The starting design was a 123-residue nanobody (VHH) directed at an isochorismatase-like domain-containing protein. All structures and binding outcomes described here were predicted by computation, and none was measured.

Target sequence: MLLDVANSTLVIVDVQEKLAPVIHQRDQLIARMRWLGEIAHELDVCTLVTEQYPKGLGISVDDLSAVIENARVVEKLHFSAWQEPMFKDVITQQGKKQVVLMGMEAHVCILQTAHDLKQAGYHVFVVEDAVGSRRESDKQTALARLRQLDIHIVSSEMVAYEWLHQSGTDTFRHITKNWIRG

Starting design: QLQLQESGPGLVKPSETLSLTCTVSGGSISSYGYLWGWIRQPPGKGLEWIGHIFAKGHTIYNPSLENRVTISVDTSKNQFSLKLSSVTAADTAVYYCARASNRASSYLDFDYRGQGTLVTVSS

A model of the two together, with the target as the first chain:
């Protein structure tokens, strides 16, 4: 199934001050998260952000501040965001069926959130070039397991192009000029 | 100090569109980290969240109303608005505009609210 811009919610999981520094390829991953988060905003895709125990792990990294400012932020103590009542309420109230996940860690909060969303009847897409773990082997094992669970593994560019779905529009030219070619 | 003031017709006919404007003073609608929202209270009932808009125009609507709701923002006038189409008597309520933190714990968790305006849907 392809992503539909009108039926998608973007979810950024736990990209926090004290977690992000230990993540393999942190800078590249955060750059892709910011890139796709900005595109989501331009295309009117709602964004939710989770923060795991921010008293201990800090708030979301400053590198994502522009994306965070346009997003609903939900604190959680569960690894699966779906198990937090506020997250469940917020995502259900979007009335959308497709969920695009990025953030950290791929093998913990991403995996458990993706699993629970799939079980709840959502179509789940994990952005492989925008998820990370402290160890690359944990990320790769998580992605393999997610594929076995019929969760869609996608790249950030696949998401952007599926949301755009056709060339030659003013929207396509605006997005390609400012994010893809610039 | 930030103030929010609702304006618009207090009487709307069934099947027509309810239209309200919220004027923000004492602060900027473009301030980051906030959502601008509409809530309502039908007679004898609790508050019901209608939706929120970010300053850049992105909206989040209550799914039960989303087919009938449009929220928009005009940053040049420091205003945001509500349109609710195809109204019935069930849409009679006091309507409030409000500001919420993007970290609010619920859709009804806001730090500033207008005085409210009664909109009656009647023939």
């Amino acid at each position: 199934m392809l992503l539909d811009v009108a039926n998608s919610t973007l979810v950024i999981v736990d990209v926090q001050e004290k977690l992000a520094p230990v993540i393999h390829q942190r800078d590249q991953l955060i750059a892709r998260m910011r890139w796709l988060g900005e595109i989501a905003h331009e295309l009117d895709v709602c964004t939710l952000v989770t923060e795991q125990y921010p008293k201990g792990l800090g708030i979301s990294v400053d590198d994502l501040s522009a994306v965070i400012e346009n997003a609903r932020v939900v604190e959680k103590l569960h690894f699966s965001a779906w198990q937090e009542p506020m997250f469940k309420d917020v995502i259900t109230q979007q009335g959308k069926k497709q969920v695009v996940l990025m953030g950290m860690e791929a093998h913990v909060c991403i995996l458990q959130t993706a699993h629970d969303l799939k079980q709840a009847g959502y179509h789940v897409f994990v952005v492989e070039d925008a998820v990370g773990s402290r160890r690359e082997s944990d990320k790769q094992t998580a992605l393999a397991r997610l594929r076995q669970l019929d969760i869609h593994i996608v790249s950030s560019e696949m998401v952007a192009y599926e949301w755009l779905h056709q060339s030659g529009t003013d929207t396509f030219r605006h997005i390609t000029k400012n994010w893809i070619r610039g | 100090q930030l103030q929010l003031q609702e304006s618009g017709p207090g009487l709307v006919k069934p099947s027509e569109t309810l239209s309200l404007t919220c004027t923000v003073s004492g602060g900027s609608i473009s301030s980051y980290g906030y959502l601008w929202g509409w809530i309502r209270q039908p007679p004898g009932k609790g508050l019901e969240w209608i939706g929120h808009i970010f300053a850049k125009g992105h909206t989040i609507y209550n799914p039960s109303l989303e087919n009938r709701v449009t929220i928009s923002v005009d940053t040049s006038k420091n205003q945001f608005s509500l349109k609710l189409s195809s109204v019935t008597a069930a849409d009679t309520a006091v309507y409030y505009c409000a500001r919420a933190s993007n970290r609010a714990s619920s859709y009804l968790d806001f730090d500033y609210r207008g005085q409210g305006t009664l909109v009656t849907v009647s023939s």

Residues are numbered sequentially along each chain, not by an antibody scheme. In CDR3, binder Asn102 hydrogen-bonded to the backbone of target Ile68 and Ala71 and paired its own backbone with strand residue Val73. Binder Arg103 formed a salt bridge with target Glu51, and Tyr107 lay against the target helix bearing Val90 and Gln93. In CDR2, Phe54 covered target Asn70 and Ala71, Lys56 met His41, and His58 engaged the loop from Asp44 to Cys46. Tyr32 of CDR1 rested on target Glu69.

## Design 1

Computationally, the binder carrying Lys56 to Ser and Asn102 to Leu bound far less favorably than the starting design. No reliable pose emerged. Leucine cannot make asparagine's side-chain hydrogen bonds, and serine has less reach toward target His41, so either substitution may have contributed.

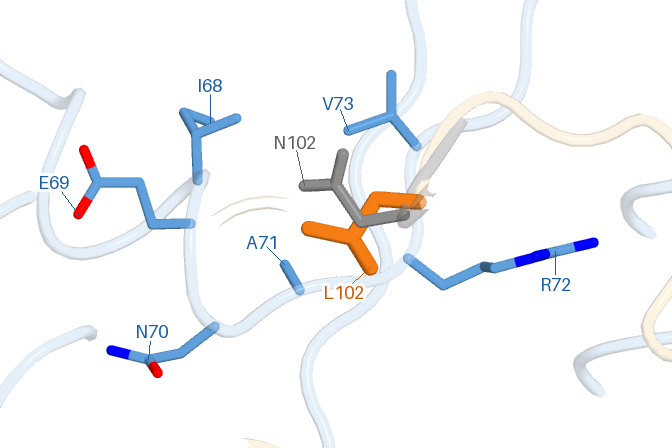
Asn102 to Leu, overlaid on the earlier pose beside target Ile68 to Val73, with the old side chain gray, the new one orange and target residues blue. Throughout, dashed lines are the polar contacts of just the one model drawn; the text follows the consensus of the predictions, so the two can differ.

## Design 2

Gly33 to Asp, Ile60 to Leu and Ser106 to Pro probably left the binder holding the target much less tightly, according to the prediction. The original residues had only grazed target Glu69, Gln94, and Arg72 and Met86, respectively, yet the variant could not be placed with confidence. Repulsion between Asp33 and target Glu69 was one possible cause.

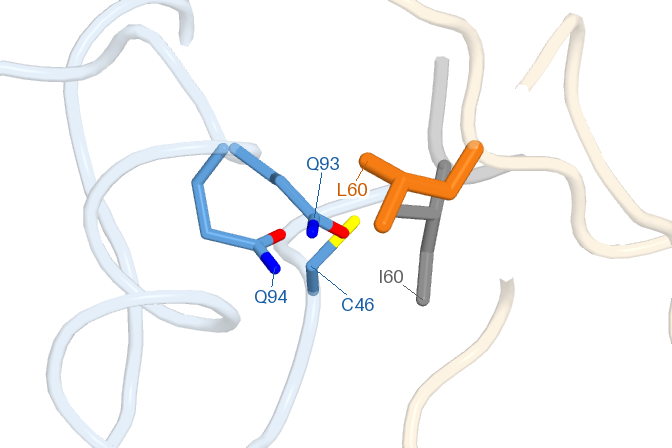
Ile60 to Leu, near target Cys46, Gln93 and Gln94.

## Design 3

Ser105 to Thr was evaluated for its effect on binding, and the prediction was about neutral. Both side chains merely brushed target Met86, so the extra methyl group in CDR3 apparently added little. The starting design was retained.

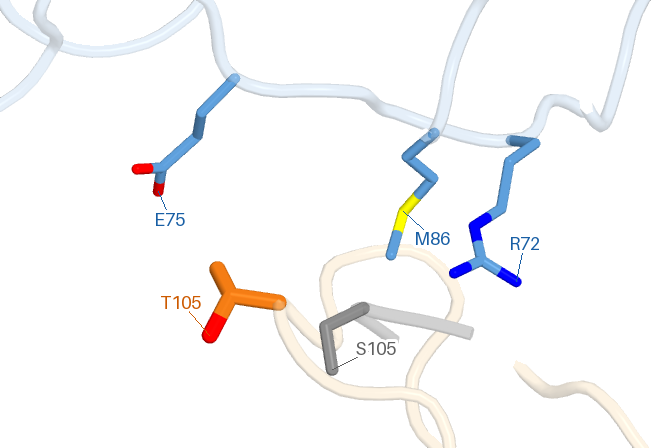
Ser105 to Thr, near target Arg72, Glu75 and Met86.

## Design 4

With Tyr32 to Lys and Thr59 to Ala, the modelled interaction was reinforced. Lys32 kept the packing against target Glu69 and added a salt bridge to it, whereas position 59 had no stable target contact before or after. The new charge pair was therefore the likelier source of the gain, although it was not tested alone. Both substitutions were carried forward.

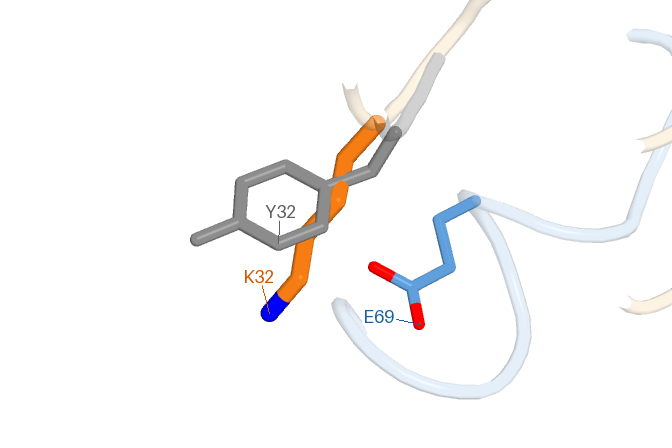
Tyr32 to Lys, beside target Glu69.

## Design 5

In the computation, the binder carrying Lys32 to Thr, Asn102 to His and Ser106 to Pro bound less favorably than the best design so far. Thr32 still touched target Glu69 but gave up the salt bridge, a plausible cost. His102 preserved the hydrogen bonds of asparagine and added packing against target Ile68 and Val73, while Pro106 stayed peripheral.

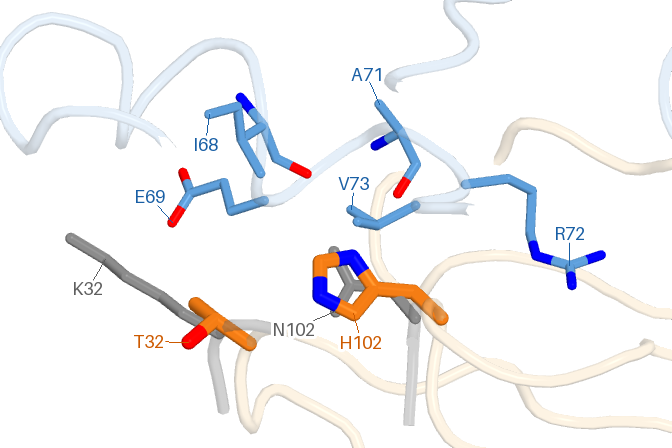
Asn102 to His and Lys32 to Thr, with target Ile68, Glu69, Ala71 and Val73.

## Design 6

Lys32 to His and Phe54 to Ala were predicted to leave the binder less tightly bound. His32 exchanged the salt bridge to target Glu69 for a hydrogen bond, and Ala54 reached target Asn70 but no longer Ala71. Weaker charge attraction and less buried surface could each have mattered.

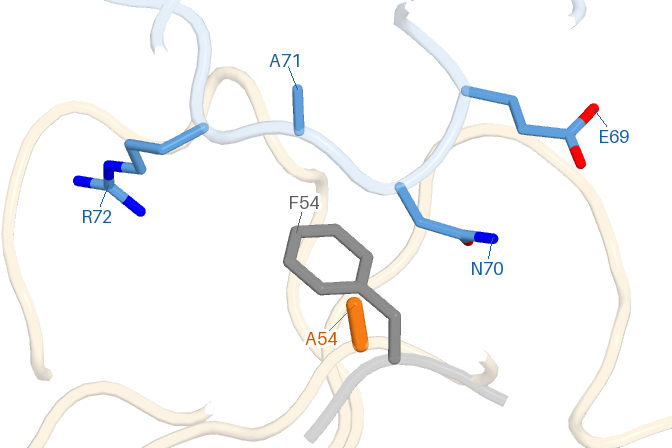
Phe54 to Ala, beside target Glu69 to Arg72.

## Design 7

Phe54 to Met, Lys56 to Gly and Ser105 to Thr were evaluated together, and the predicted effect on binding was favorable. The flexible Met54 lay against target Arg72 in place of Asn70 and Ala71. Gly56 only skimmed target His41, and Thr105 remained marginal. Elsewhere, binder His58 and Ile60 gained packing with target Asp44 and Val90, respectively, while binder Pro63 left Gln93. This suggested that the interface had resettled, with no single substitution clearly responsible. All three were carried forward.

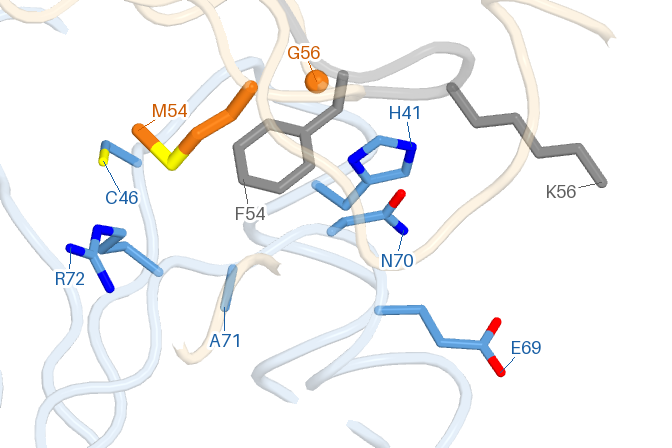
Phe54 to Met and Lys56 to Gly, with target His41, Asn70, Ala71 and Arg72.

## Design 8

With Gly56 to Ser, Ile60 to His and Asn102 to Val, the predicted interaction was severely undermined. Ser56 made no lasting contact, and His60 kept its packing while adding a hydrogen bond to target Gln93. Val102 retained its main-chain bonds but lost those from the side chain to target Ile68 and Ala71. Leaving these backbone groups without a polar partner seemed the most likely penalty.

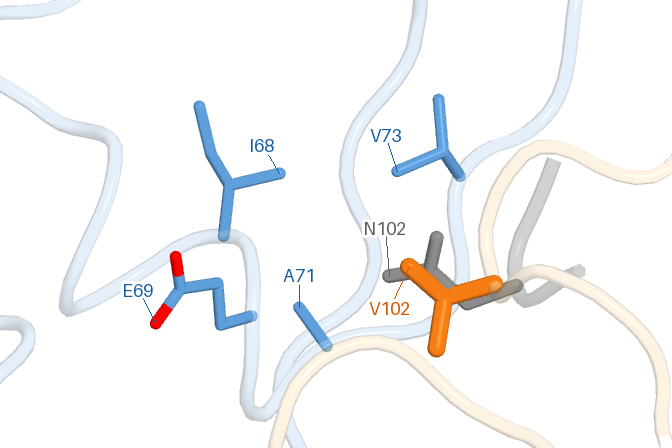
Asn102 to Val, with target Ile68, Glu69, Ala71 and Val73.

## Design 9

Computationally, the binder carrying Met54 to Trp, Asn102 to Trp and Ala104 to Asp bound far less favorably than the best design so far. All three original residues had contacted target Arg72, and the variant had no dependable pose. Two indole rings may have been too bulky for this stretch of the target.

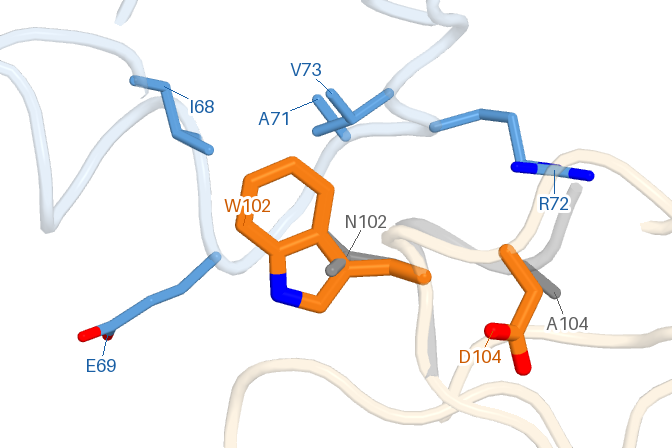
Asn102 to Trp and Ala104 to Asp, overlaid on the earlier pose beside target Ile68, Ala71, Arg72 and Val73.

## Design 10

Arg103 to Asp, Thr105 to Ala and Tyr107 to Phe probably loosened binding greatly, judging by the prediction. The binder's placement became uncertain. Arg103 had paired with target Glu51 and lain against Ile59 and Val73, and a short acidic side chain there would be expected to forfeit that packing and face a like charge. The other two substitutions were chemically milder but could not be excluded.

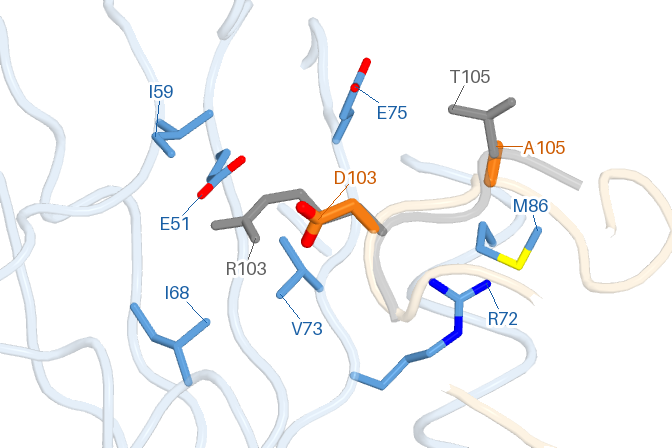
Arg103 to Asp and Thr105 to Ala, overlaid on the earlier pose with target Glu51, Ile59, Val73 and Met86.

## Design 11

Asn102 to Tyr and Ala104 to Tyr were assessed for their effect on binding, and the computed result was unfavorable. Tyr102 leaned on target Ile68 and Val73, and Tyr104 on Met86, but the hydrogen bonds from these positions to Ile68, Ala71 and Arg72 disappeared. Binder His58 and Ile60 picked up contacts with Arg72, and His58 lost its packing with target Asp44. The new contacts apparently did not repay the lost ones.

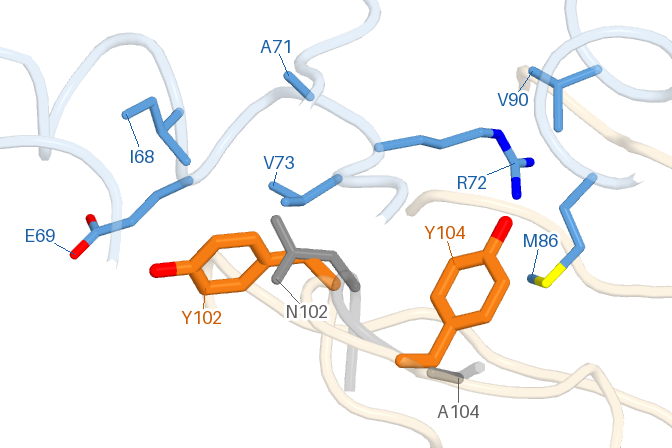
Asn102 to Tyr and Ala104 to Tyr, with target Ile68, Arg72, Val73 and Met86.

## Design 12

With Lys32 to Tyr and Met54 to Tyr, the modelled interaction was greatly weakened. Lys32 had rested on target Glu69 and Met54 on Arg72, and no trustworthy pose was found without them. The starting design had accommodated Tyr32 alongside an aromatic residue at 54, so the contacts did not explain the size of the loss.

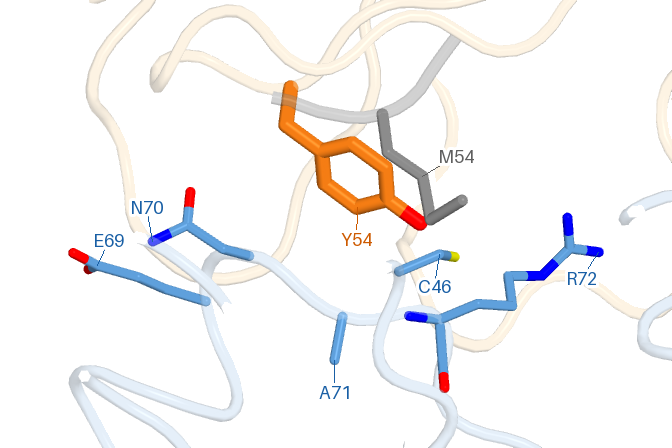
Met54 to Tyr, with target Cys46, Asn70, Ala71 and Arg72.

## Design 13

In the computation, the binder carrying Gly56 to Lys and Tyr107 to Gly bound more favorably than the best design so far. The restored Lys56 lay against target His41 and hydrogen-bonded to its backbone. Gly107 gave up the contact with target Met86, binder Asn102 and Ala104 lost their backbone bonds to Arg72, and binder His58 lost packing with Asp44. The lysine may have outweighed these losses, or removing the tyrosine may have eased the fit. Both substitutions were carried forward.

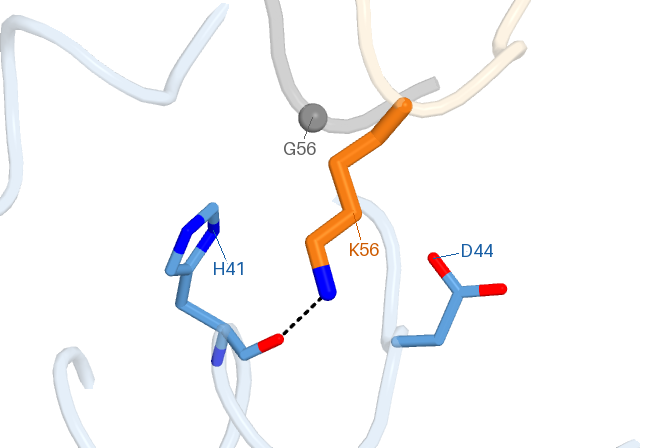
Gly56 to Lys, beside target His41 and Asp44.

## Design 14

Ile60 to Trp was predicted to leave the binder more tightly bound. Isoleucine had contacted target Arg72, Val90 and Gln93. Tryptophan kept these, extended to Cys46 and Gln94, and hydrogen-bonded to the Val90 backbone. The backbone of binder Ala59 also gained a bond to Gln94 and binder Arg103 gained packing with target Ile59, although binder Glu66 lost a bond to Gln93. The broad indole, with its ring NH, appeared well suited to the space beside this helix, and it was carried forward.

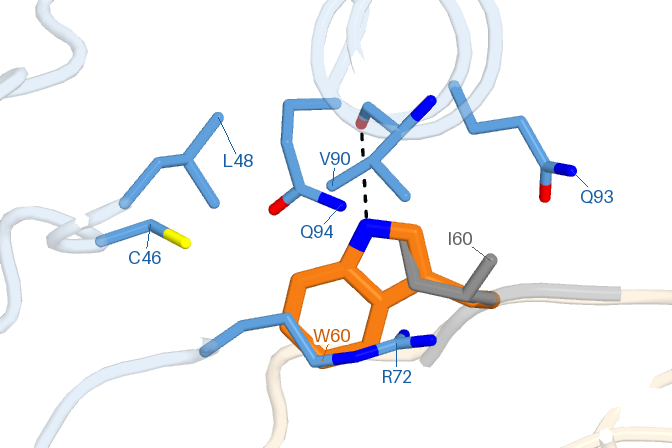
Ile60 to Trp, among target Cys46, Arg72, Val90, Gln93 and Gln94.

## Design 15

Lys32 to Glu and Gly33 to Tyr were evaluated together, and the predicted effect on binding was unfavorable. Glu32 no longer held contact with target Glu69, consistent with repulsion. Tyr33 lay against target Glu69 and Asn70 but lacked the backbone hydrogen bond that glycine had made to Glu69. Binder Met54 also lost Asn70, and Lys56 lost its bond to target His41.

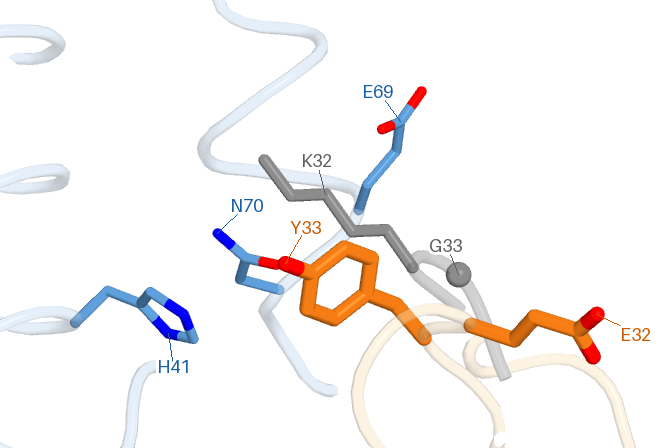
Gly33 to Tyr and Lys32 to Glu, with target His41, Glu69 and Asn70.

## Design 16

With Gly33 to Asp, Lys56 to Ala and Arg103 to Thr, the computed interaction was badly undermined. No binding position could be assigned reliably. The substitutions removed the salt-bridge partners of target Asp44 and Glu51 and introduced an acid near Glu69, so poor charge complementarity was a reasonable explanation.

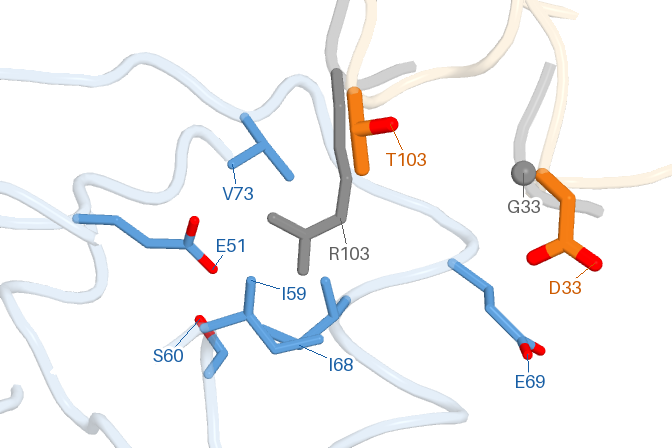
Arg103 to Thr and Gly33 to Asp, overlaid on the earlier pose with target Glu51, Ile59, Glu69 and Val73.

## Design 17

Computationally, the binder carrying Met54 to Phe and Trp60 to Asn bound far less favorably than the best design so far. Phe54 covered target Asn70 and Ala71, as methionine did by this stage. Asn60, however, only grazed target Gln94, and the bond from binder Ala59 to that residue disappeared. Loss of the tryptophan's broad contact was probably the main cause.

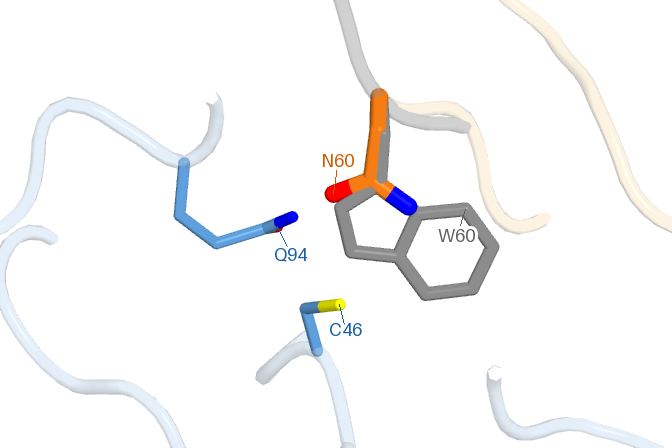
Trp60 to Asn, with the earlier binder overlaid on the new pose beside target Cys46 and Gln94.

## Design 18

Asn102 to Asp was predicted to leave the binder much less tightly bound. Backbone pairing with target Val73 survived, but the side-chain bonds to Ile68 and Ala71 vanished, as did the bonds from binder Lys56 to target His41 and binder Ala59 to target Gln94. Aspartate has nearly the shape of asparagine but lacks its amide NH2, which suggested that the target's backbone carbonyls need a donor here and tolerate a negative charge poorly.

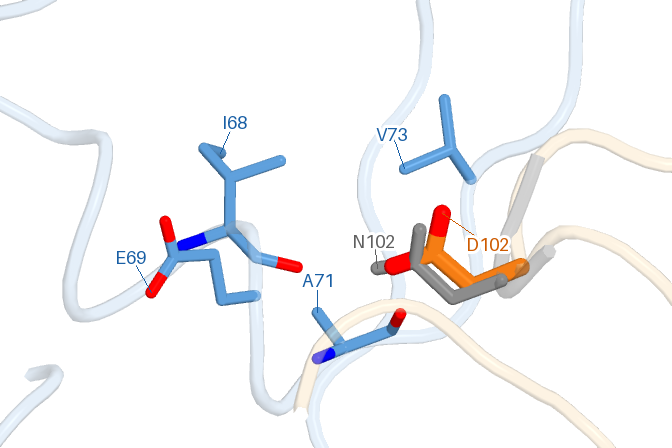
Asn102 to Asp, with target Ile68, Glu69, Ala71 and Val73.

## Final design and target preferences

Design 14 was the best overall, with predicted binding far better than that of the start. It differed from the start by Tyr32 to Lys, Phe54 to Met, Thr59 to Ala, Ile60 to Trp, Ser105 to Thr and Tyr107 to Gly, and its interface was modelled with confidence.

Final design: QLQLQESGPGLVKPSETLSLTCTVSGGSISSKGYLWGWIRQPPGKGLEWIGHIMAKGHAWYNPSLENRVTISVDTSKNQFSLKLSSVTAADTAVYYCARASNRATSGLDFDYRGQGTLVTVSS

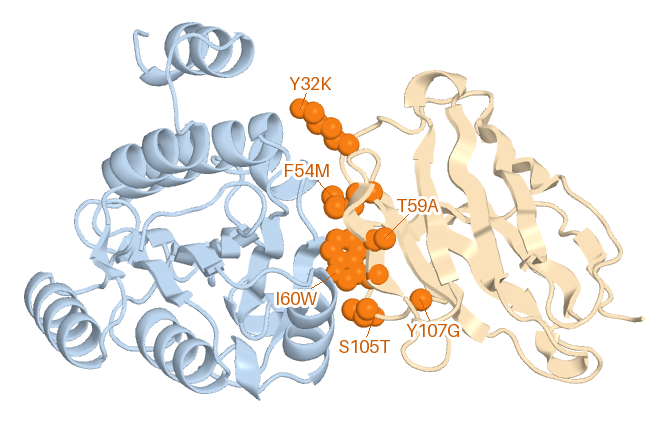
The whole final complex, with the target pale blue, the binder pale orange and the side chains that differ from the start as orange spheres.

The predictions most clearly favored two binder residues, each supported by a single substitution: Asn102, a compact hydrogen-bond donor to the backbone of target Ile68 and Ala71, and Trp60, a large aromatic spanning target Cys46, Arg72 and the helix from Val90 to Gln94. Combined substitutions also pointed to basic side chains facing the target's acids, with Lys32 near Glu69, Lys56 near Asp44 and His41, and Arg103 at Glu51, although glycine at 56 appeared in one improved design. Methionine suited position 54, and Gly33 allowed backbone pairing with target Glu69. Position 105 accepted serine or threonine, and position 107 did not need an aromatic ring.

The predictions disfavored aspartate at binder position 102 and, less certainly because other substitutions came with them, aliphatic or bulky aromatic residues there, acids at 32, 33 or 103, and a small polar residue at 60.